# Fitting an antibody Fv to a DUF4352 surface

The binder covers a largely acidic face of a DUF4352 domain-containing protein from Streptomyces, where strands and flanking loops mix glutamates with nonpolar patches. All structures and outcomes here are computed rather than measured, so read every effect on binding as a prediction.

Target sequence: MFGLDDTVTYRNEVAVSLSKFTRGRSSSTAAPENTPYLKFTVRVENGGTSTVDTTALSVNCAYGEDGKEGELVIDSERGLKGSPSTRLLAGRSLAVTWACAVPESEKTVQIEVSPDFETETAIFTGDVK

Starting Fv: VH: EVQLVESGGGLVKPGGSLKLSCTASGFNLFFSQMSWVRQTPEKRLEWVAFIAQFGSYQYYPDTVKGRFTISRDNAENTLYLQMSSLKSEDTAIYYCARRGFRGYLYWGLGTTLTVSS VL: DIQMTQSPSSLSASLGGRVTITCKASQDIREQLAWYQHKPGKGPRLLIHYFSKLEPGIPSRFSGSGSGRDYSFSISNLEPEDVATYYCLQSRYRTSFGAGTKLELK

The predicted pose of the binder on its target:
């Protein structure tokens, strides 16, 4: 497992990192509505020589000591729209905003990121304010 | 909570087609990593289709590529598997499955496809 | 894909006995392994996650251990309801399954 501020670099020179953790509450038109969330930026850097198919990018969240699943939050009013459907050319990077339902009282989170279908899952864990 | 209910299985002759459905409740199917997994008569579990969050990526193993198509109807919260050019080797119980945190799978009860002359 | 080699393919054991099932991965899966129980007419049931952690409501007579590529699952004090097929599943990469182990009571 990695800390929330770590960068994970794979053998193929792809790098994944998380940043810009903030809390909010989803709007009445969101899925799920009126729900506390944790927002963060997922950055994928393609330092390798091959295209990375980031259309298969996946993010899953859990919170608390028991690892309860934090469902994805989509909220157009808050700019929470999920992953773009794009592939990442060699030498390029992308940044996407994700949000997961996390109760305001829960500080410990675990975030799984897979940059594409073939790459192993990186597990980031730590406390958020 | 999370429930998955498969339907649409039956008896089909080789070369035939069939479409399976999986109705989901307790979560938004569009935001989820979904799969079709089959259990063969020999009790092996095999992935046969995968669809990424937001439907942006789909995967099929070579054994079914070109013959099977995974799709979904987000308004009905329903996942589909369209199967064509069916072979006797496709005889199995078909499950839809949702991948959760740490790769844990939430499964339906299954629907049976028999491909026989 | 990660190949999961599960052994044995079948077992017979007496009530109150103990059985052990193993799974070996083709690569290091860093303990990202689960054990499932499957009975006819039902979907697979998660018993153990993260190689050794029991799901809520699962009896302590079920246990898991291992590391790296090598994992074991045991049932002690076998009961009639333990008749089932058991599968390991790795989730470090694209999820893949062991071939299954059919457990019967003598």
């Amino acid at each position: 497992m990695f800390g929330l501020d770590d960068t994970v670099t794979y053998r193929n020179e792809v790098a994944v990192s998380l940043s810009k953790f903030t809390r909010g509450r989803s709007s009445s038109t969101a899925a799920p509505e009126n729900t506390p969330y944790l927002k963060f930026t997922v950055r994928v850097e393609n330092g390798g020589t091959s295209t990375v198919d980031t259309t298969a990018l996946s993010v899953n969240c859990a919170y608390g000591e028991d690892g309860k699943e934090g469902e994805l939050v989509i909220d157009s009013e808050r700019g929470l729209k999920g992953s773009p459907s794009t592939r990442l050319l060699a030498g390029r990077s992308l940044a996407v905003t994700w949000a997961c339902a996390v109760p305001e009282s829960e500080k410990t989170v675990q975030i799984e990121v897979s940059p594409d279908f073939e790459t192993e899952t990186a597990i980031f864990t730590g406390d958020v304010k | 909570e999370v429930q998955l209910v498969e339907s649409g299985g039956g008896l089909v002759k080789p070369g035939g087609s069939l479409k399976l459905s999986c109705t989901a409740s307790g979560f938004n199917l569009f935001f989820s990593q979904m799969s079709w997994v089959r259990q063969t008569p020999e009790k092996r579990l095999e992935w046969v289709a995968f669809i990424a969050q937001f439907g942006s990526y789909q995967y099929y193993p070579d054994t079914v590529k070109g013959r099977f198509t995974i799709s979904r109807d987000n308004a009905e919260n329903t996942l589909y598997l369209q199967m064509s050019s069916l072979k006797s080797e496709d005889t199995a119980i078909y499950y839809c499955a949702r991948r959760g945190f740490r790769g844990y799978l939430y499964w339906g009860l299954g629907t049976t496809l028999t491909v026989s002359s | 894909d990660i190949q999961m080699t599960q052994s044995p393919s079948s077992l017979s054991a007496s009530l109150g006995g103990r059985v052990t099932i193993t799974c070996k991965a083709s690569q290091d899966i860093r303990e990202q392994l689960a054990w499932y129980q499957h009975k006819p007419g039902k979907g697979p049931r998660l018993l153990i996650h993260y190689f050794s952690k029991l799901e809520p409501g699962i009896p302590s007579r079920f246990s898991g251990s291992g590391s790296g590529r090598d994992y074991s699952f045991s049932i002690s004090n076998l009961e009639p309801e333990d008749v089932a097929t058991y599968y390991c599943l790795q989730s470090r990469y694209r999820t893949s399954f062991g071939a299954g182990t059919k457990l019967e009571l003598k």

Binder residues carry a VH or VL label, and all others belong to the target. Numbering runs sequentially along each chain, without an antibody scheme. Each step is compared with the template, the best design so far.

## Step 1: VH G100Y

Problem: What happens when tyrosine replaces this CDR-H3 glycine?

Solution: VH G100Y ranks worse and is dropped. Glycine grazes target N60, E69 and E112, while tyrosine only brushes E69. Neighboring VH F101 loses C61, and VL R92 loses its backbone hydrogen bond to T121. A salt bridge appears elsewhere, but the added bulk may disturb the fit.

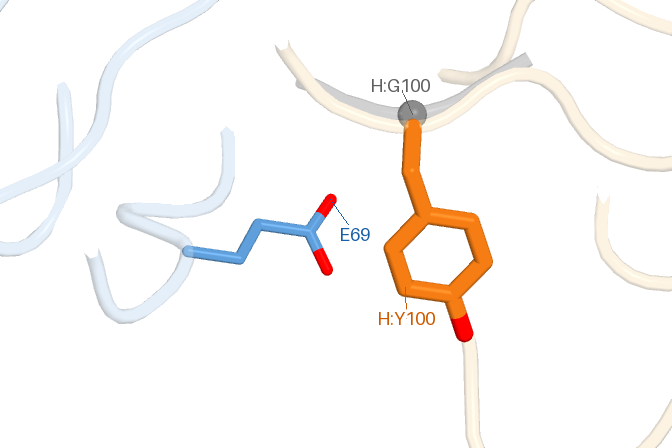
VH G100Y near target E69, with the old side chain gray, the new one orange and target residues blue. The close-ups each come from a single predicted structure, whose polar contacts are dashed; only those that persist from model to model count as bonds in the text.

## Step 2: VH A52G and VH S56G

Problem: How do two added glycines in CDR-H2 fare?

Solution: They are predicted to be tolerated, without gain, so the template stays. VH A52 only skims target T55, while VH S56 rests against it and hydrogen-bonds to its backbone. Neither glycine keeps a steady contact, suggesting these interactions contribute little.

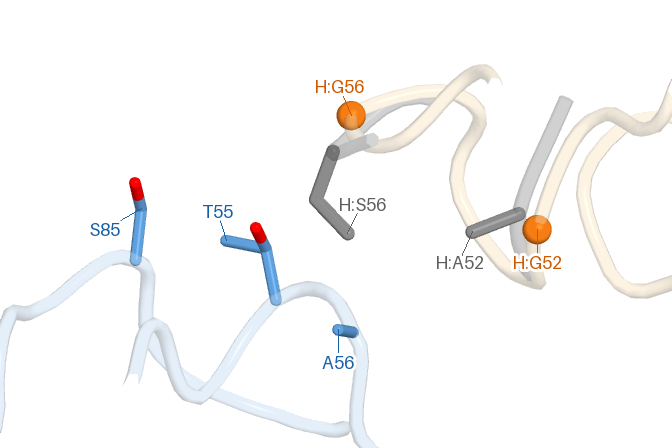
VH A52G and VH S56G beside target T55, A56 and S85.

## Step 3: VH F101N and VL R94I

Problem: What follows from asparagine in CDR-H3 and isoleucine in CDR-L3?

Solution: The calculation disfavors the pair, which is discarded. VH F101 lies across target N60, C61, A62, Q110 and E112. Asparagine hydrogen-bonds to the C61 backbone but covers less of this patch. VL I94 still touches F117 but cannot replace arginine's salt bridge to E118. Either loss could be responsible.

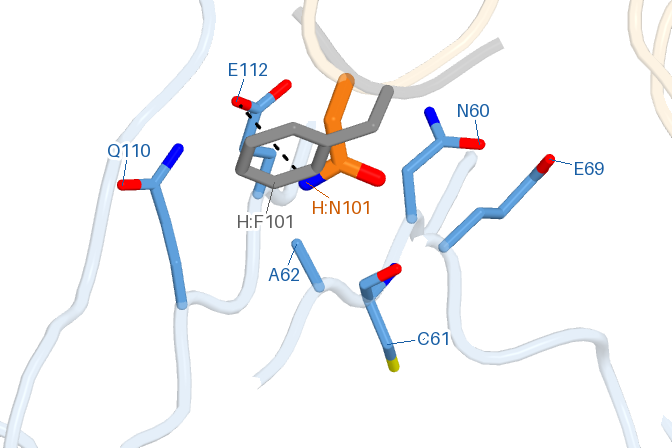
VH F101N with target N60, C61, A62, Q110 and E112.

## Step 4: VH F54R and VH Y57D

Problem: What if two CDR-H2 aromatics become charged?

Solution: The design ranks far worse, and the template stands. The binder shifts, and VH R54 reaches the K81 and S83 backbones, leaving the L72, I74 and W98 patch that phenylalanine covers. VH D57 gives up A56 and F117, pairing with R87 but sitting near negative D53. The new polar bonds probably cannot repay the lost nonpolar burial and added repulsion.

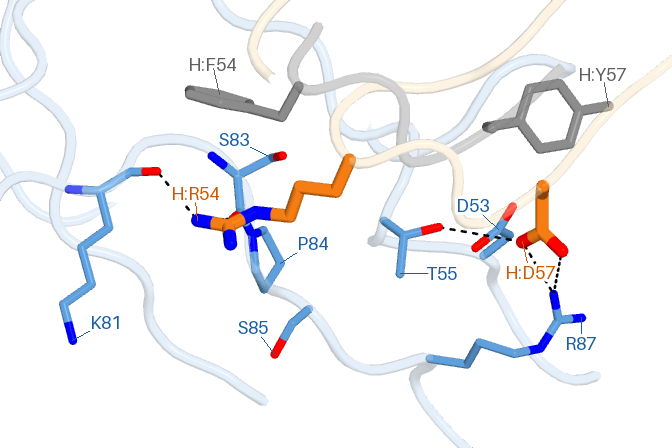
VH F54R and VH Y57D among target D53, T55, K81, S83 and R87.

## Step 5: VL R92Y

Problem: How does tyrosine compare with arginine here in CDR-L3?

Solution: VL R92Y is predicted to strengthen binding and enters the template. It keeps the contact with target E120 and the backbone pairing with T121, and its backbone gains a hydrogen bond to T121. Further bonds link VL Q32 to T121, VL Y93 to E118 and VH Q33 to S58. Tyrosine may help seat the loop.

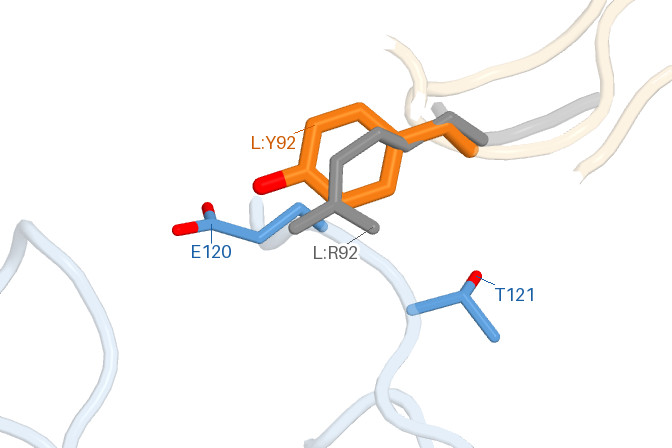
VL R92Y alongside target E120 and T121.

## Step 6: VH G100R and VL Y93T

Problem: What comes of arginine in CDR-H3 with threonine in CDR-L3?

Solution: These swaps are predicted to destabilize the complex greatly, and neither is kept. VH R100 hydrogen-bonds to the target G67 backbone, while VH F101 loses Q110. VL T93 touches E120 but lacks tyrosine's hydrogen bond to E118. Crowding at VH 100 would agree with step 1, though the two effects cannot be separated.

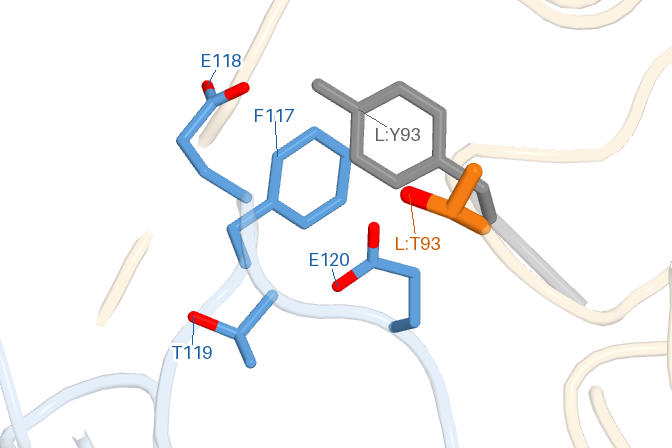
VL Y93T near target E118, T119 and E120.

## Step 7: VH L105R and VL S91T

Problem: What do arginine late in CDR-H3 and threonine in CDR-L3 do?

Solution: Favored by the calculation, both join the template. VH L105 hardly reaches target E69, whereas arginine forms a salt bridge with it, displacing VH R98 as its partner. The VH F101 backbone also gains a hydrogen bond to E69. VL T91 retains serine's backbone bond to T121. Better pairing around E69 is a plausible cause, but neither swap is tested alone.

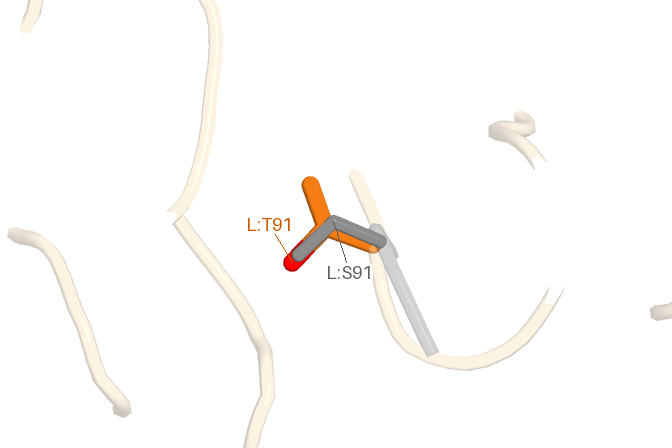
VL S91T, with no target residue close enough to be drawn.

## Step 8: VH Q53F and VH R102L

Problem: How do nonpolar replacements in CDR-H2 and CDR-H3 fare?

Solution: This design ranks better and becomes the template. VH F53 keeps glutamine's contact with target W98 and adds L72. VH L102 gives up arginine's hydrogen bond to Q110, retains the backbone bond to E112, and settles against E112 and I123. Extra nonpolar burial at either site could explain the gain.

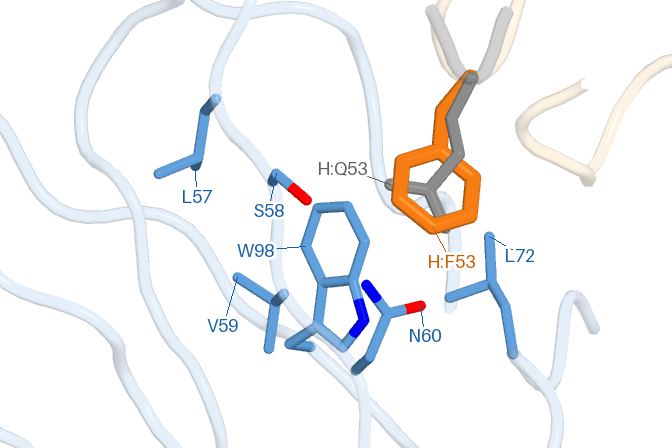
VH Q53F with target V59, L72 and W98.

## Step 9: VL Q32L

Problem: What changes when leucine replaces this CDR-L1 glutamine?

Solution: VL Q32L ranks about the same and is not adopted. Both side chains lie against target T121 and I123, but leucine cannot hydrogen-bond to the T121 backbone, and VL Y50 loses I123. Leucine's greasier surface may offset those losses.

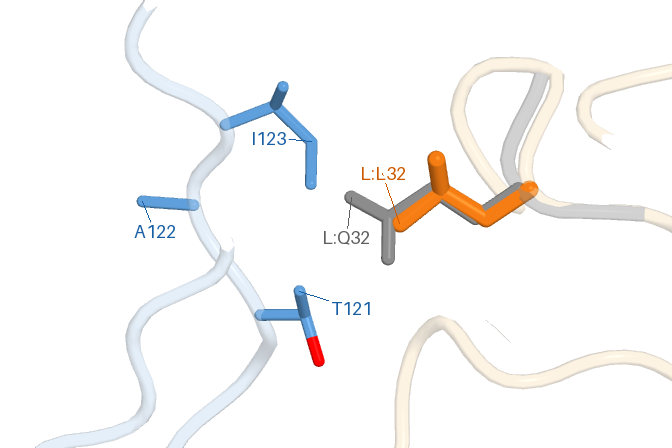
VL Q32L beside target T121, A122 and I123.

## Step 10: VH G100N

Problem: How does asparagine do in place of the CDR-H3 glycine?

Solution: Predicted binding hardly changes with VH G100N, so glycine stays. Both residues only graze target N60, E69 and E112. At E69, VH R98 regains its salt bridge while VH F101 loses its hydrogen bond. The position may have room for a modest side chain, though not for tyrosine.

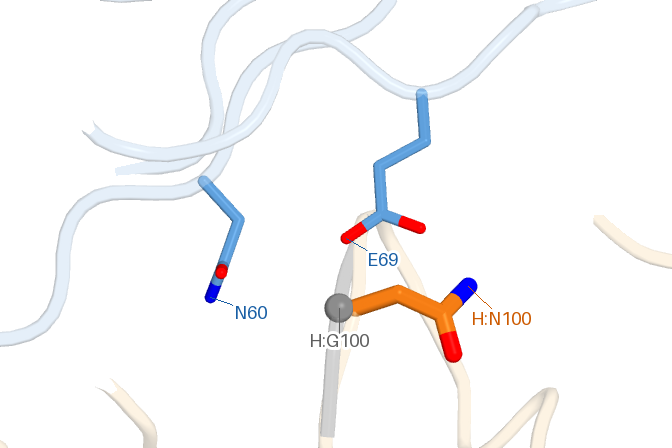
VH G100N near target N60 and E69.

## Step 11: VH S56D and VL Y93I

Problem: What results from aspartate in CDR-H2 and isoleucine in CDR-L3?

Solution: The calculation is indifferent, and the template is unchanged. VH D56 touches target T55 without serine's hydrogen bond. VL I93 trades tyrosine's bond to E118 for contact with E120. Neither bond appears essential, although a returning salt bridge between VH R98 and E69 may compensate.

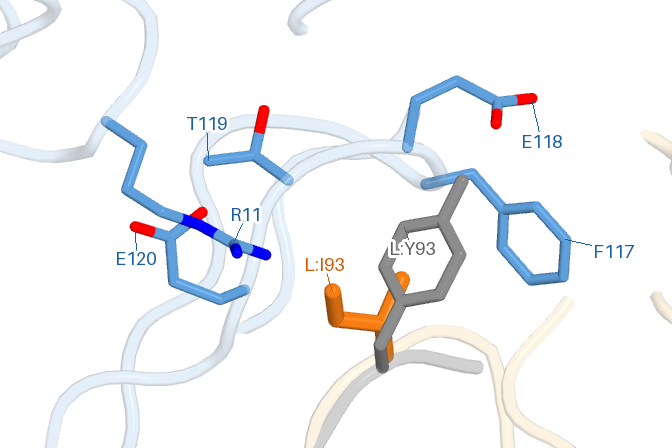
VL Y93I with target R11, E118 and E120.

## Step 12: VH F101Y and VL Y93H

Problem: What is the effect of exchanging rings in CDR-H3 and CDR-L3?

Solution: The pair ranks about level with the template and is set aside. VH Y101 covers most of phenylalanine's patch, losing I123. VL H93 hydrogen-bonds to target E118, now through that residue's backbone. Similar shapes probably preserve the fit.

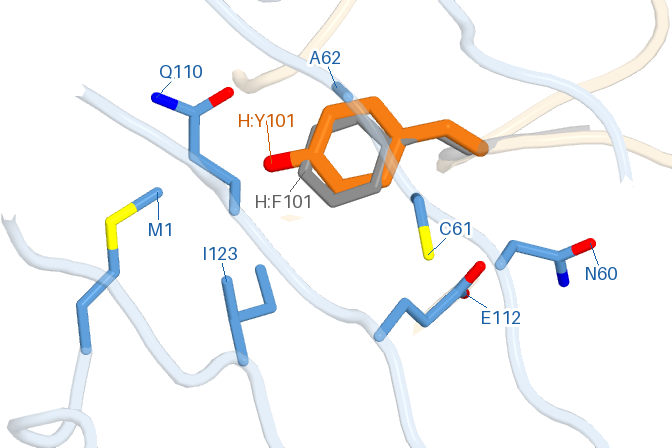
VH F101Y among target N60, C61, A62, Q110, E112 and I123.

## Step 13: VH F50N and VH F101R

Problem: What if phenylalanines in CDR-H2 and CDR-H3 turn polar?

Solution: The swaps are predicted to weaken binding sharply and are rejected. VH N50 loses target F117, VH R101 loses the strand patch around N60, and neither finds a steady partner. The binder shifts, and the salt bridge from VH R99 to E112 breaks. One or both rings likely anchor the complex.

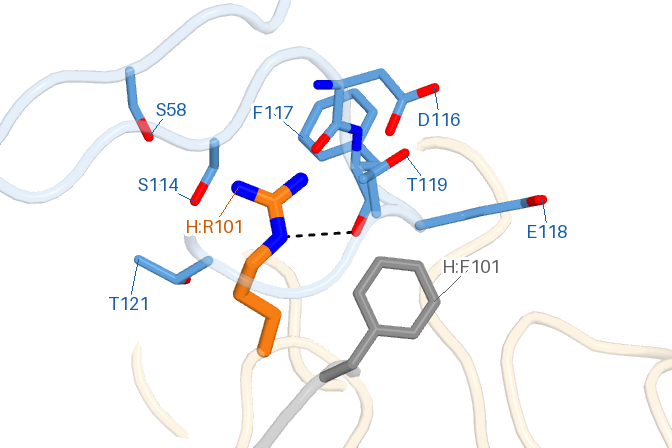
VH F101R, with the old binder laid onto the new pose, near target S114, D116, F117 and E118.

## Step 14: VH F31A and VL Y93D

Problem: How do alanine in CDR-H1 and aspartate in CDR-L3 fare?

Solution: The pair is predicted to be tolerated but no better, so the template remains. VH A31 touches target L72 instead of target A31 and I74, while VH N28 picks up target A31. VL D93 exchanges the E118 hydrogen bond for a salt bridge with R11. The new contacts may balance the old.

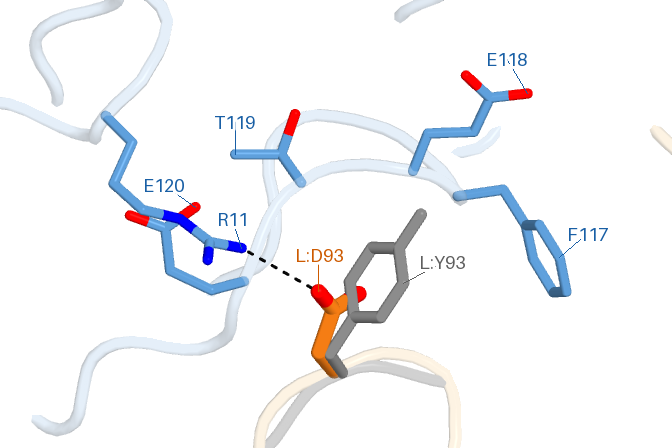
VL Y93D near target R11, E118 and E120.

## Step 15: VH F54W and VH R99K

Problem: What follows from tryptophan in CDR-H2 and lysine in CDR-H3?

Solution: The ranking barely moves, and neither swap is carried forward. VH W54 keeps target L72, G82 and S83, exchanging I74 for W98. VH K99 preserves the salt bridge to E112. Keeping a ring and a positive charge seems sufficient.

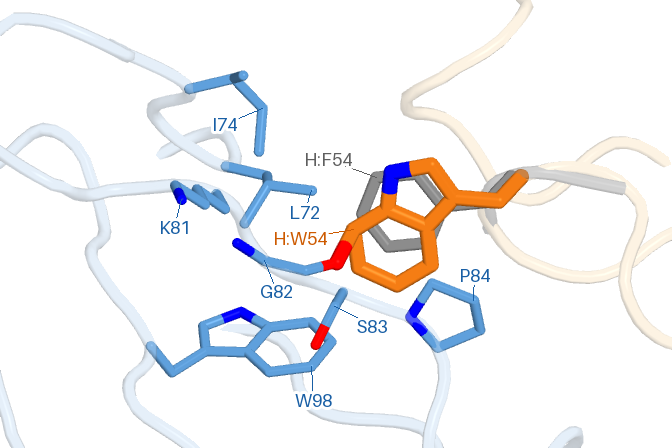
VH F54W with target L72, I74, G82, S83 and W98.

## The resulting design

The best design, from step 8, ranks far better than the start and has a confidently predicted interface. It carries VH Q53F, VH R102L, VH L105R, VL S91T and VL R92Y.

Final Fv: VH: EVQLVESGGGLVKPGGSLKLSCTASGFNLFFSQMSWVRQTPEKRLEWVAFIAFFGSYQYYPDTVKGRFTISRDNAENTLYLQMSSLKSEDTAIYYCARRGFLGYRYWGLGTTLTVSS VL: DIQMTQSPSSLSASLGGRVTITCKASQDIREQLAWYQHKPGKGPRLLIHYFSKLEPGIPSRFSGSGSGRDYSFSISNLEPEDVATYYCLQTYYRTSFGAGTKLELK

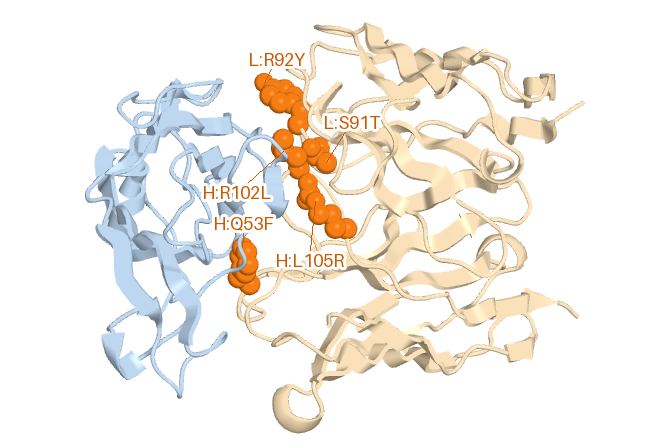
The final complex, with the target pale blue, the binder pale orange and side chains that differ from the start as orange spheres.

## What this target wants

The predictions favor aromatic cover on three target patches: VH F101 on the strands around N60 and Q110, VH F53 and VH F54 around L72, and VH F50, VH Y57 and VH Y59 around F117. VH L102 extends the nonpolar cover to I123.

They also favor positive side chains facing glutamates: VH R105 at E69, VH R98 at E71, VH R99 at E112 and VL R94 at E118. Charge needs the right placement, since tyrosine outranks arginine at VL 92, where the backbone pairs with T121.

VH 31, VH 56, VL 32 and, in most combinations, VL 93 appear permissive. The calculations argue against bulky residues at VH 100, and against trading the central aromatics for charged or small polar side chains, even when these offer new hydrogen bonds.